# Substitutions in a minibinder against a cupin domain protein

The target, a cupin domain protein from Candidatus Methanofastidiosa: MGEMIVKYEKDTTIFTPNLHFDCDSRWYFKKGEPSGNISILRSDFKKGGWADWHDHASADQAYYVIEGKVRVWMDSEENHADLGPGDMVIFPMGRKHKLKNLTDGELSLVAMNAPAL

The starting minibinder, 75 residues long: MSEAERKGASPEVNAAWNRLYKKLKKVFGDDAYEKMVEVLARIRRMAKEGATLEELMEAIEELEAEVEELEEELQ

Here is the predicted structure of the unmutated complex.
């Protein structure tokens, strides 16, 4: 049985996902790290940051809000919710979704995908 | 993944989105979000209608040039 797998924040690198604006994301665990069962990233949005409509054809995706306030949508403009620290949403596989930072400041959330992306 | 989604996800297109959005913020301020939503909808329609990556990039670059012209008028 192998060693526990740990990722420290200082060892992550920043990237901006497609269709994400004013957003810094960090992979903690990607597909193959260590397996295909789950992947996890953290996303930090600057004031006014947002992500436009997108989906994940092969994974359910959940958000956990660390700090700030976010509006999330699924499927259509009419289907939305506002989330604060400690709140979660899940978008089942293939469901299109978008989000906007409502914080007068930074929003931070964790995104989790199953199976891994 | 649809061909349209794959084309829109390329590194070249992603970089162009971010450049365009930065210019929109400079010219339109708080209205940049709505302007970008309109742009993304237009480009998605082009992709669904069969536009190539080259055609999508050209459309984005033309929009960038238009916004740069507006930016110069603010100078």
């Amino acid at each position: 049985m192998g060693e526990m797998i740990v990722k420290y924040e200082k060892d992550t690198t920043i990237f901006t996902p497609n269709l994400h604006f004013d957003c810094d994301s960090r992979w903690y665990f990607k597909k193959g790290e260590p397996s295909g069962n789950i992947s996890i990233l953290r996303s930090d949005f600057k004031k006014g940051g947002w992500a436009d409509w997108h989906d994940h054809a092969s994974a359910d995706q959940a958000y956990y809000v660390i700090e700030g306030k976010v509006r999330v949508w699924m499927d259509s403009e009419e289907n939305h919710a506002d989330l604060g620290p400690g709140d979660m949403v899940i978008f089942p596989m293939g469901r299109k979704h978008k989000l906007k930072n409502l914080t007068d400041g930074e929003l931070s959330l964790v995104a989790m995908n199953a199976p891994a992306l | 993944m649809s061909e349209a989604e794959r084309k829109g996800a390329s590194p070249e297109v992603n970089a162009a989105w971010n450049r365009l959005y930065k210019k929109l913020k400079k010219v339109f301020g708080d209205d940049a979000y709505e302007k970008m939503v309109e742009v993304l909808a237009r480009i998605r329609r082009m992709a669904k209608e069969g536009a190539t990556l080259e055609e999508l990039m050209e459309a984005i670059e033309e929009l960038e040039a238009e916004v740069e012209e507006l930016e110069e008028e603010l100078q």

All structures and outcomes below were computed, and none was tested experimentally.

## The site

The binder sat against a largely aromatic surface formed by target F21, in a loop, and target W50, in a strand. Binder Y21 (helix 2), M36 and L40 (helix 3) touched both rings. Binder W17 lay against target F21, V37 against target W50, and Y33 against target W50 and K100.

Polar contacts surrounded this patch, including salt bridges from binder K25 to target D22 and from binder R44 to target D52. Binder G8 and N14 met the loop carrying target N18 and L19. From here on, residues not marked as the target's belong to the binder.

## Y33F+L40T+R44E

Predicted binding after Y33F+L40T+R44E fell far below that of the start, which remained the working design. The mutant could not be placed reliably. All three original side chains had touched the target, and R44E put an acid where arginine had paired with target D52. Repulsion was plausible, but the three effects could not be separated.

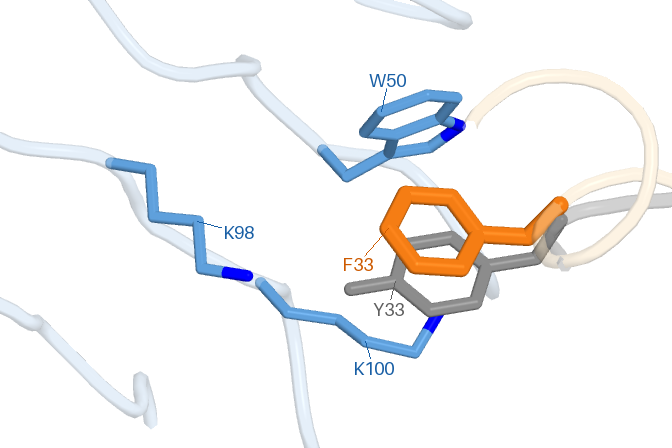
Y33F overlaid on the earlier pose near target W50, K98 and K100, with the old side chain gray, the new one orange and target residues blue. Throughout, dashed lines are the polar contacts of just the one model drawn; the discussion ignores those that don't recur across predictions.

## R44Y

The R44Y mutant lost predicted affinity, and its pose was uncertain. R44 had both paired with target D52 and hydrogen-bonded to the backbone of target W53. Tyrosine, neutral and stiffer, presumably could not take over these roles.

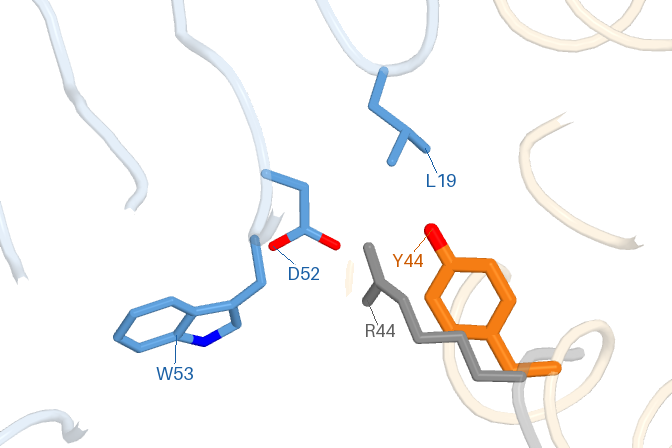
R44Y beside target L19, D52 and W53.

## A9Q

With A9Q, the modelled complex seemed more tightly bound, and this became the working design. The helix 1 alanine had only grazed target N18. Q9 made a backbone hydrogen bond to it and rested against target L19, suggesting that extra reach helped. M1 also gained contacts with target D55 and K96.

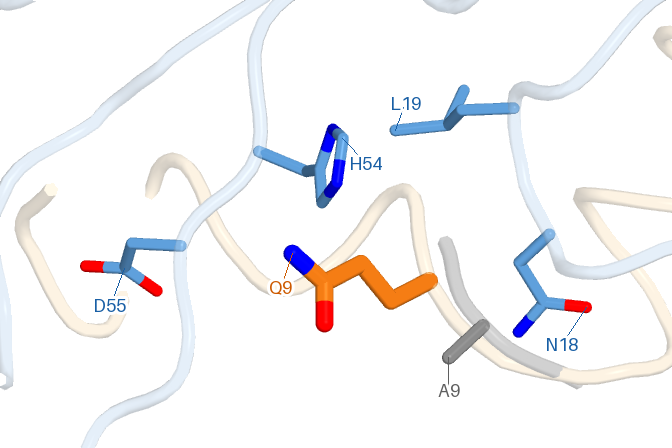
A9Q among target N18, L19, H54 and D55.

## Q9N+N14T+L40S

The Q9N+N14T+L40S mutant was predicted to bind less strongly and was set aside. N9 still touched target L19, but T14 lacked the hydrogen bond N14 had made to that residue's backbone. S40 hydrogen-bonded to target D52 while giving up leucine's packing on target F21 and W50, and M36 and V37 lost ring contacts too. Thinner hydrophobic cover may have contributed, although no substitution was isolated.

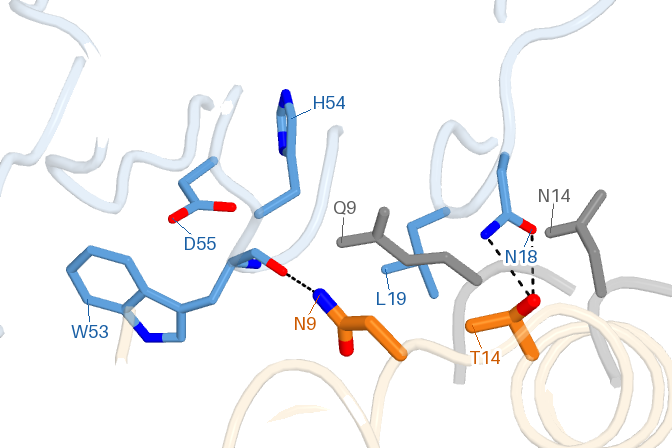
Q9N+N14T near target N18, L19 and W53.

## R44P

R44P left the binder far weaker in the prediction, with no dependable pose. Proline could not reproduce arginine's salt bridge to target D52 and offered little reach toward target W53. Lacking a backbone NH, it may also have disturbed helix 3.

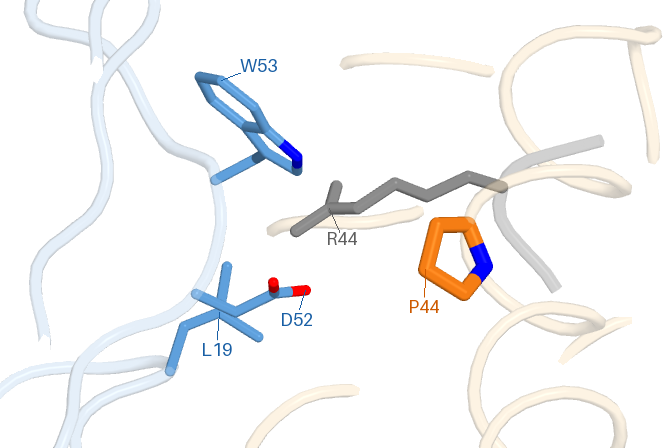
R44P overlaid on the earlier pose near target L19, D52 and W53.

## N14L

The N14L mutant was dropped, as it was computed to bind worse. On helix 2, N14 had hydrogen-bonded to target N18 and the backbone of target L19. Leucine touched both but bonded to neither, and Q9 lost its backbone bond to target N18. Packing alone apparently could not replace a polar partner for this loop.

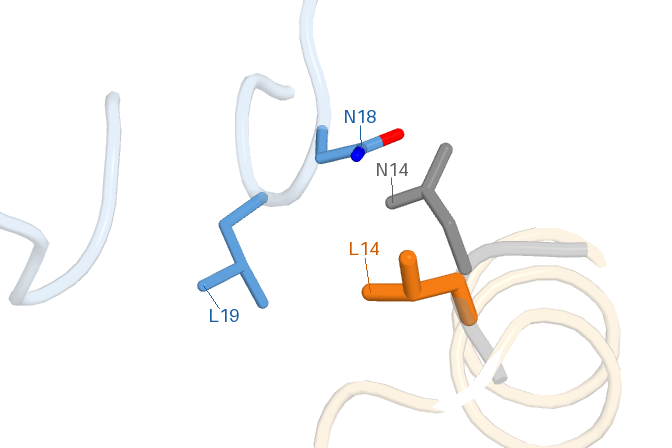
N14L beside target N18 and L19.

## Q9E

Per the model, binding after Q9E moved downward from the working design. Glutamate kept glutamine's contacts with target N18 and L19, and only M1's contact with target K96 disappeared, so the contacts explained little. A negative charge near target D55 was one possible cost.

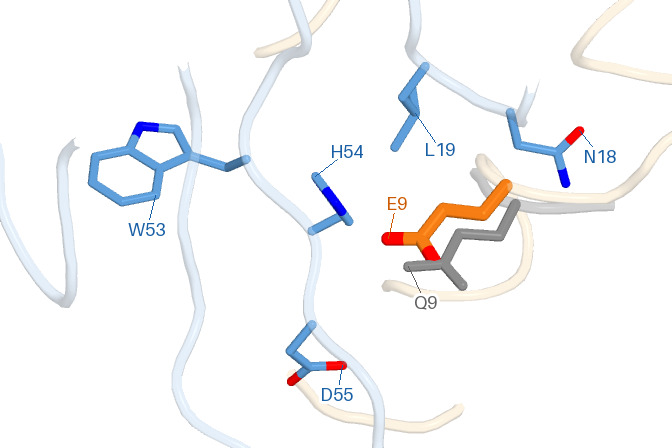
Q9E near target N18, L19 and D55.

## R6I

The R6I mutant lost affinity in the model. R6, on helix 1, had formed a salt bridge with target D55. I6 instead made a backbone hydrogen bond to target N18, while Q9 lost its own. The charge pair had probably helped to position the helix.

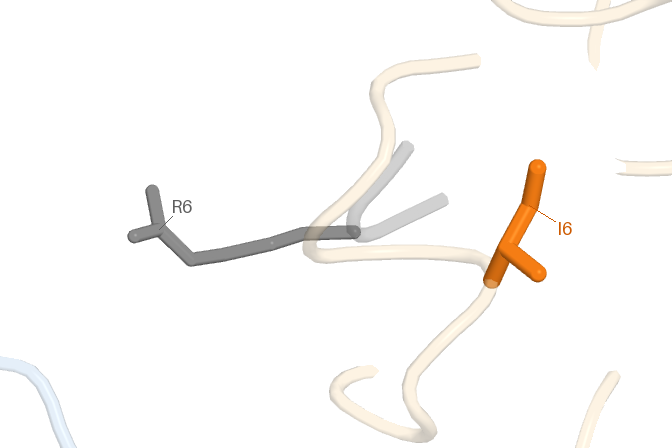
R6I, with the old binder overlaid on the new pose.

## W17F

With W17F, the predicted complex seemed tighter, and the substitution joined A9Q in the working design. By this stage the helix 2 tryptophan only brushed target L19 and F21. Phenylalanine packed against both, and binder N18 also reached target F21. The smaller ring seemed to fit these hydrophobic side chains better.

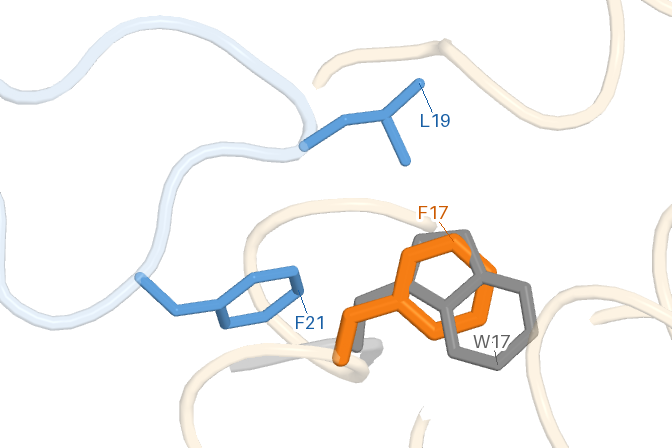
W17F beside target L19 and F21.

## F17M

The F17M mutant was expected to bind less strongly, so F17 stayed. Methionine made only glancing contact with target L19 and F21. Since tryptophan had done likewise, shape probably mattered beyond hydrophobicity alone.

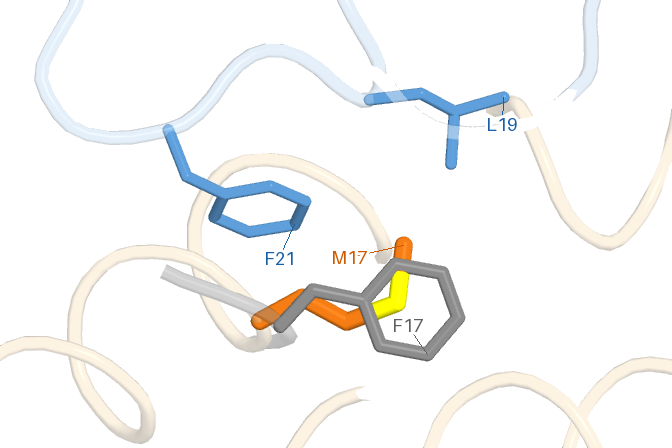
F17M beside target L19 and F21.

## N14D

N14D left the binder about equally good in the prediction and was not adopted. Aspartate preserved the packing against target N18 and the hydrogen bond to the backbone of target L19, which likely explained why it was tolerated where leucine was not. Binder N18 lost contact with target F21 at no evident cost.

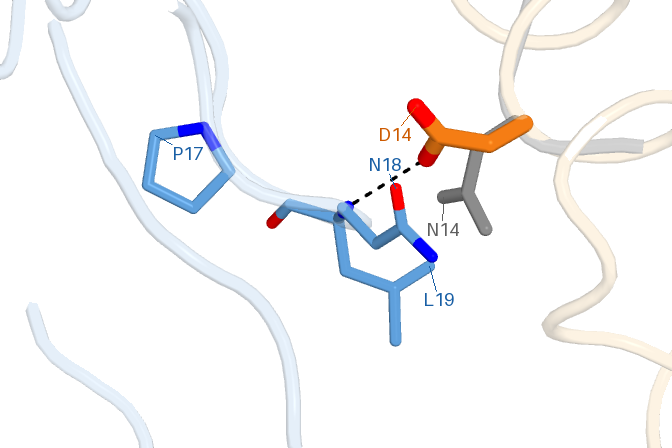
N14D near target P17, N18 and L19.

## N14Q

The N14Q mutant brought no clear gain or loss in predicted binding, and the working design kept N14. The longer amide made the same contacts with target N18 and L19. Elsewhere, Q9 slipped off target L19, F17 slipped off target F21, and E5 approached the like-charged target D55. The contacts did not explain why these shifts went unpenalized.

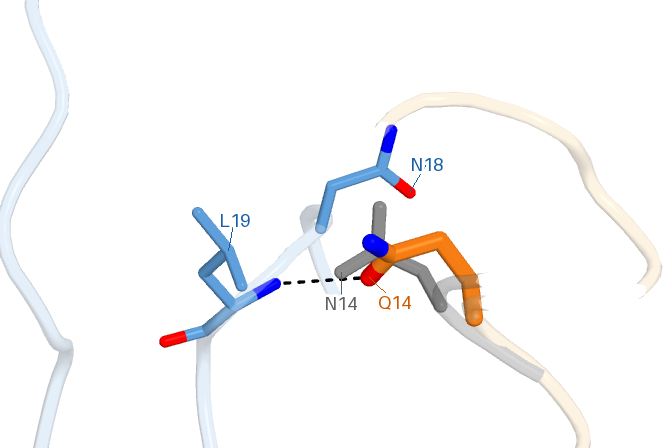
N14Q beside target N18 and L19.

## Q9H

Computed binding after Q9H declined relative to the working design. Histidine retained the backbone hydrogen bond to target N18 but lost the packing against target L19, and M1 lost its bond to target D55. The rigid ring may have fitted the loop less readily than a flexible amide.

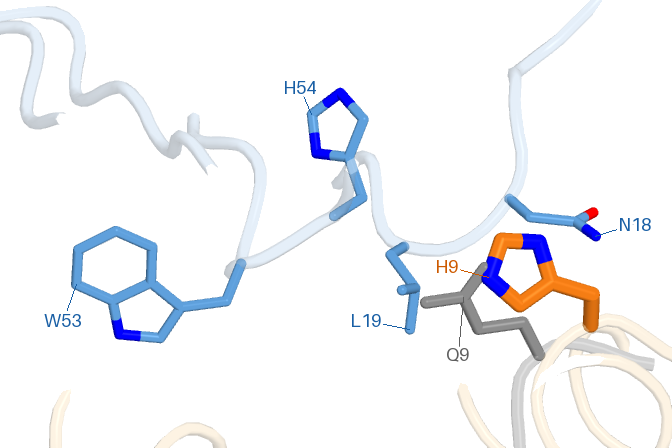
Q9H among target N18, L19, W53 and H54.

## M1R

The M1R mutant gave up predicted affinity. The terminal methionine had lain against target H54 and D55, with a backbone hydrogen bond to the latter. Arginine found no lasting contact, and Q9 and binder N18 lost packing as well. A nearby acid evidently did not guarantee a salt bridge.

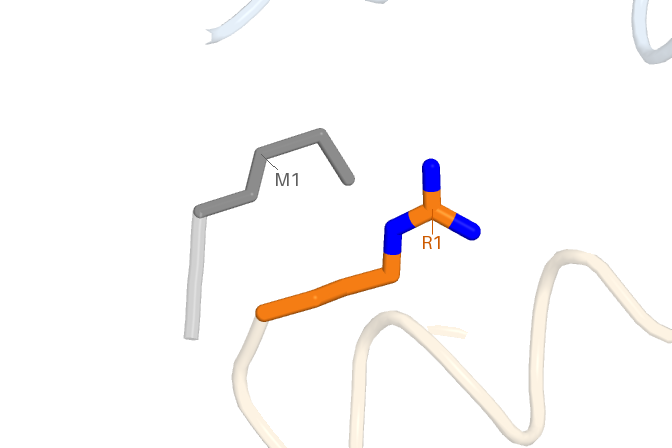
M1R, with the old binder overlaid on the new pose.

## G8F+N14Q+V67A

With G8F+N14Q+V67A, the modelled complex seemed more firmly bound, and all three entered the working design. G8 had by now no stable contact, whereas F8 packed against target L19. Q14 kept the bond to that residue's backbone and also packed against it. Position 67, on helix 4, stayed clear of the target.

Q9 traded its packing on target L19 for another hydrogen bond to target N18, and F17 lost its packing on target F21. Because N14Q alone had been neutral, F8 was a plausible contributor, but neither G8F nor V67A was tested separately.

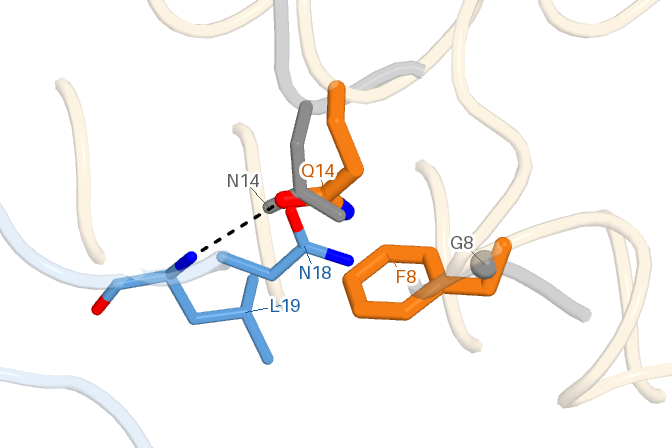
G8F+N14Q beside target N18 and L19.

## Q9V+Y33W+R44M

The Q9V+Y33W+R44M mutant was predicted to bind far less strongly. W33 still lay against target W50 and K100. However, V9 lost the hydrogen bonds to target N18, and M44 lost the one to the backbone of target W53. Removing polar anchors from two helices at once could account for the drop, though each substitution's share was unknown.

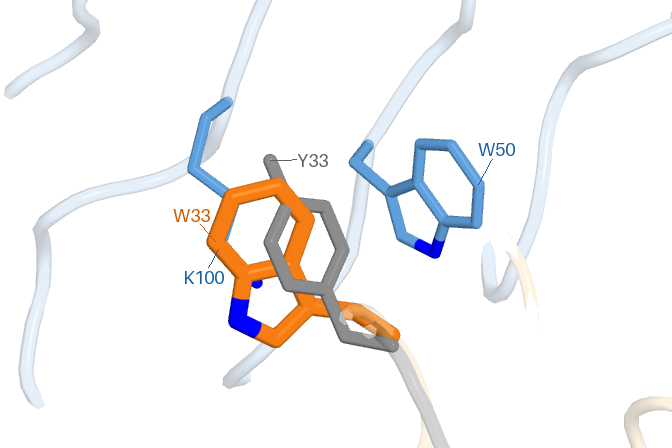
Y33W beside target W50 and K100.

## M36K

M36K left the binder much weaker in the model, without a trustworthy pose. Methionine had nestled against target F21 and W50. Lysine is similar in length, but burying its charge against this patch probably cost too much in lost hydration.

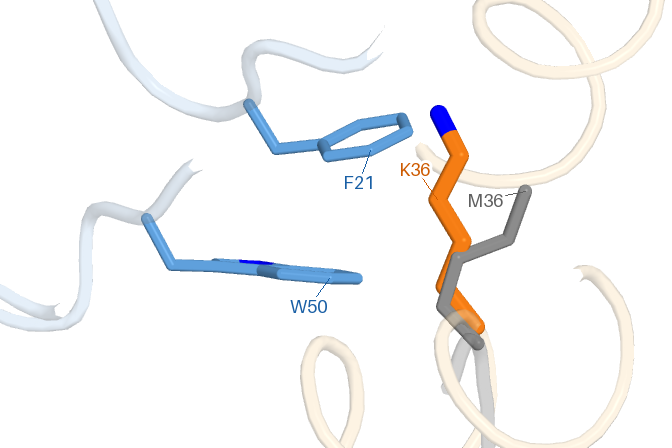
M36K overlaid on the earlier pose near target F21 and W50.

## Y33F

The Y33F mutant was discarded for worse predicted binding. Phenylalanine packed against target W50 and K100 as tyrosine had, so the contacts did not explain the loss. The result suggested a role for the hydroxyl, perhaps in suiting the polar surroundings of the target lysine.

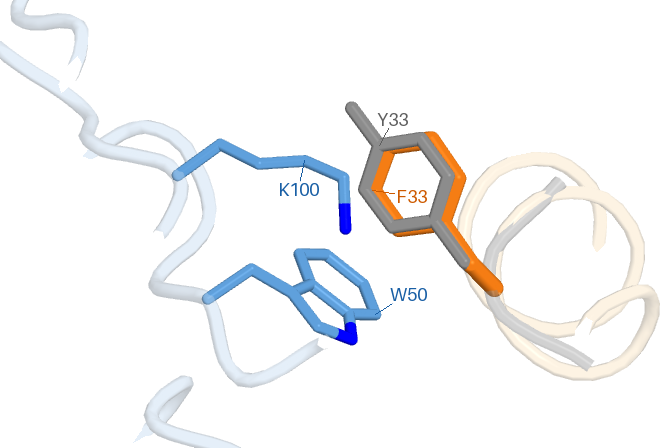
Y33F beside target W50 and K100.

## The resulting design

The best design carried G8F+A9Q+N14Q+W17F+V67A and was predicted to bind far better than the start, with a confidently modelled interface.

Its sequence: MSEAERKFQSPEVQAAFNRLYKKLKKVFGDDAYEKMVEVLARIRRMAKEGATLEELMEAIEELEAEAEELEEELQ

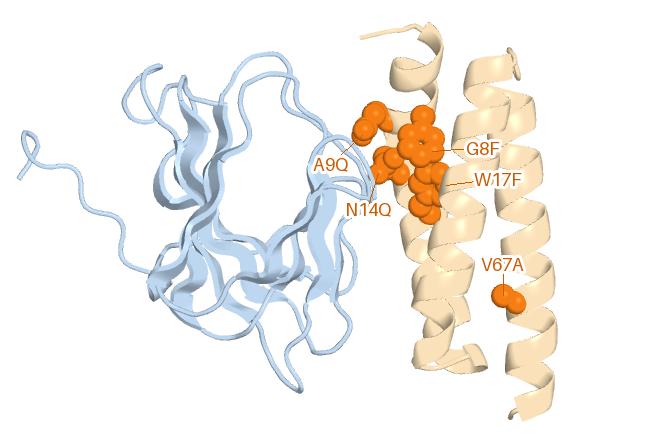
The final complex, with the target pale blue, the binder pale orange and side chains that differ from the start as orange spheres.

## What this target wanted from a binder

The predictions favored hydrophobic cover for target F21 and W50, supplied by Y21, Y33, M36, V37 and L40, with K25 pairing with target D22 alongside. Y21, K25 and V37 were never varied, so their roles rested on modelled contacts alone. Tyrosine was preferred to phenylalanine at 33. At 44, near target D52 and W53, every mutant lacking arginine fared worse.

Along target N18 and L19, the predictions favored glutamine at 9 and a side chain at 14 able to hydrogen-bond to the target backbone, whether asparagine, aspartate or glutamine. Phenylalanine at 8 covered target L19 as part of a favorable combination. Phenylalanine was also the best residue tried at 17, although it was not among the final design's main contacts.

The predictions disfavored lysine at 36, proline at 44, leucine at 14, glutamate or histidine at 9, and the substitutions M1R and R6I. Small polar residues at 40 also looked risky, though they were tried only alongside other changes.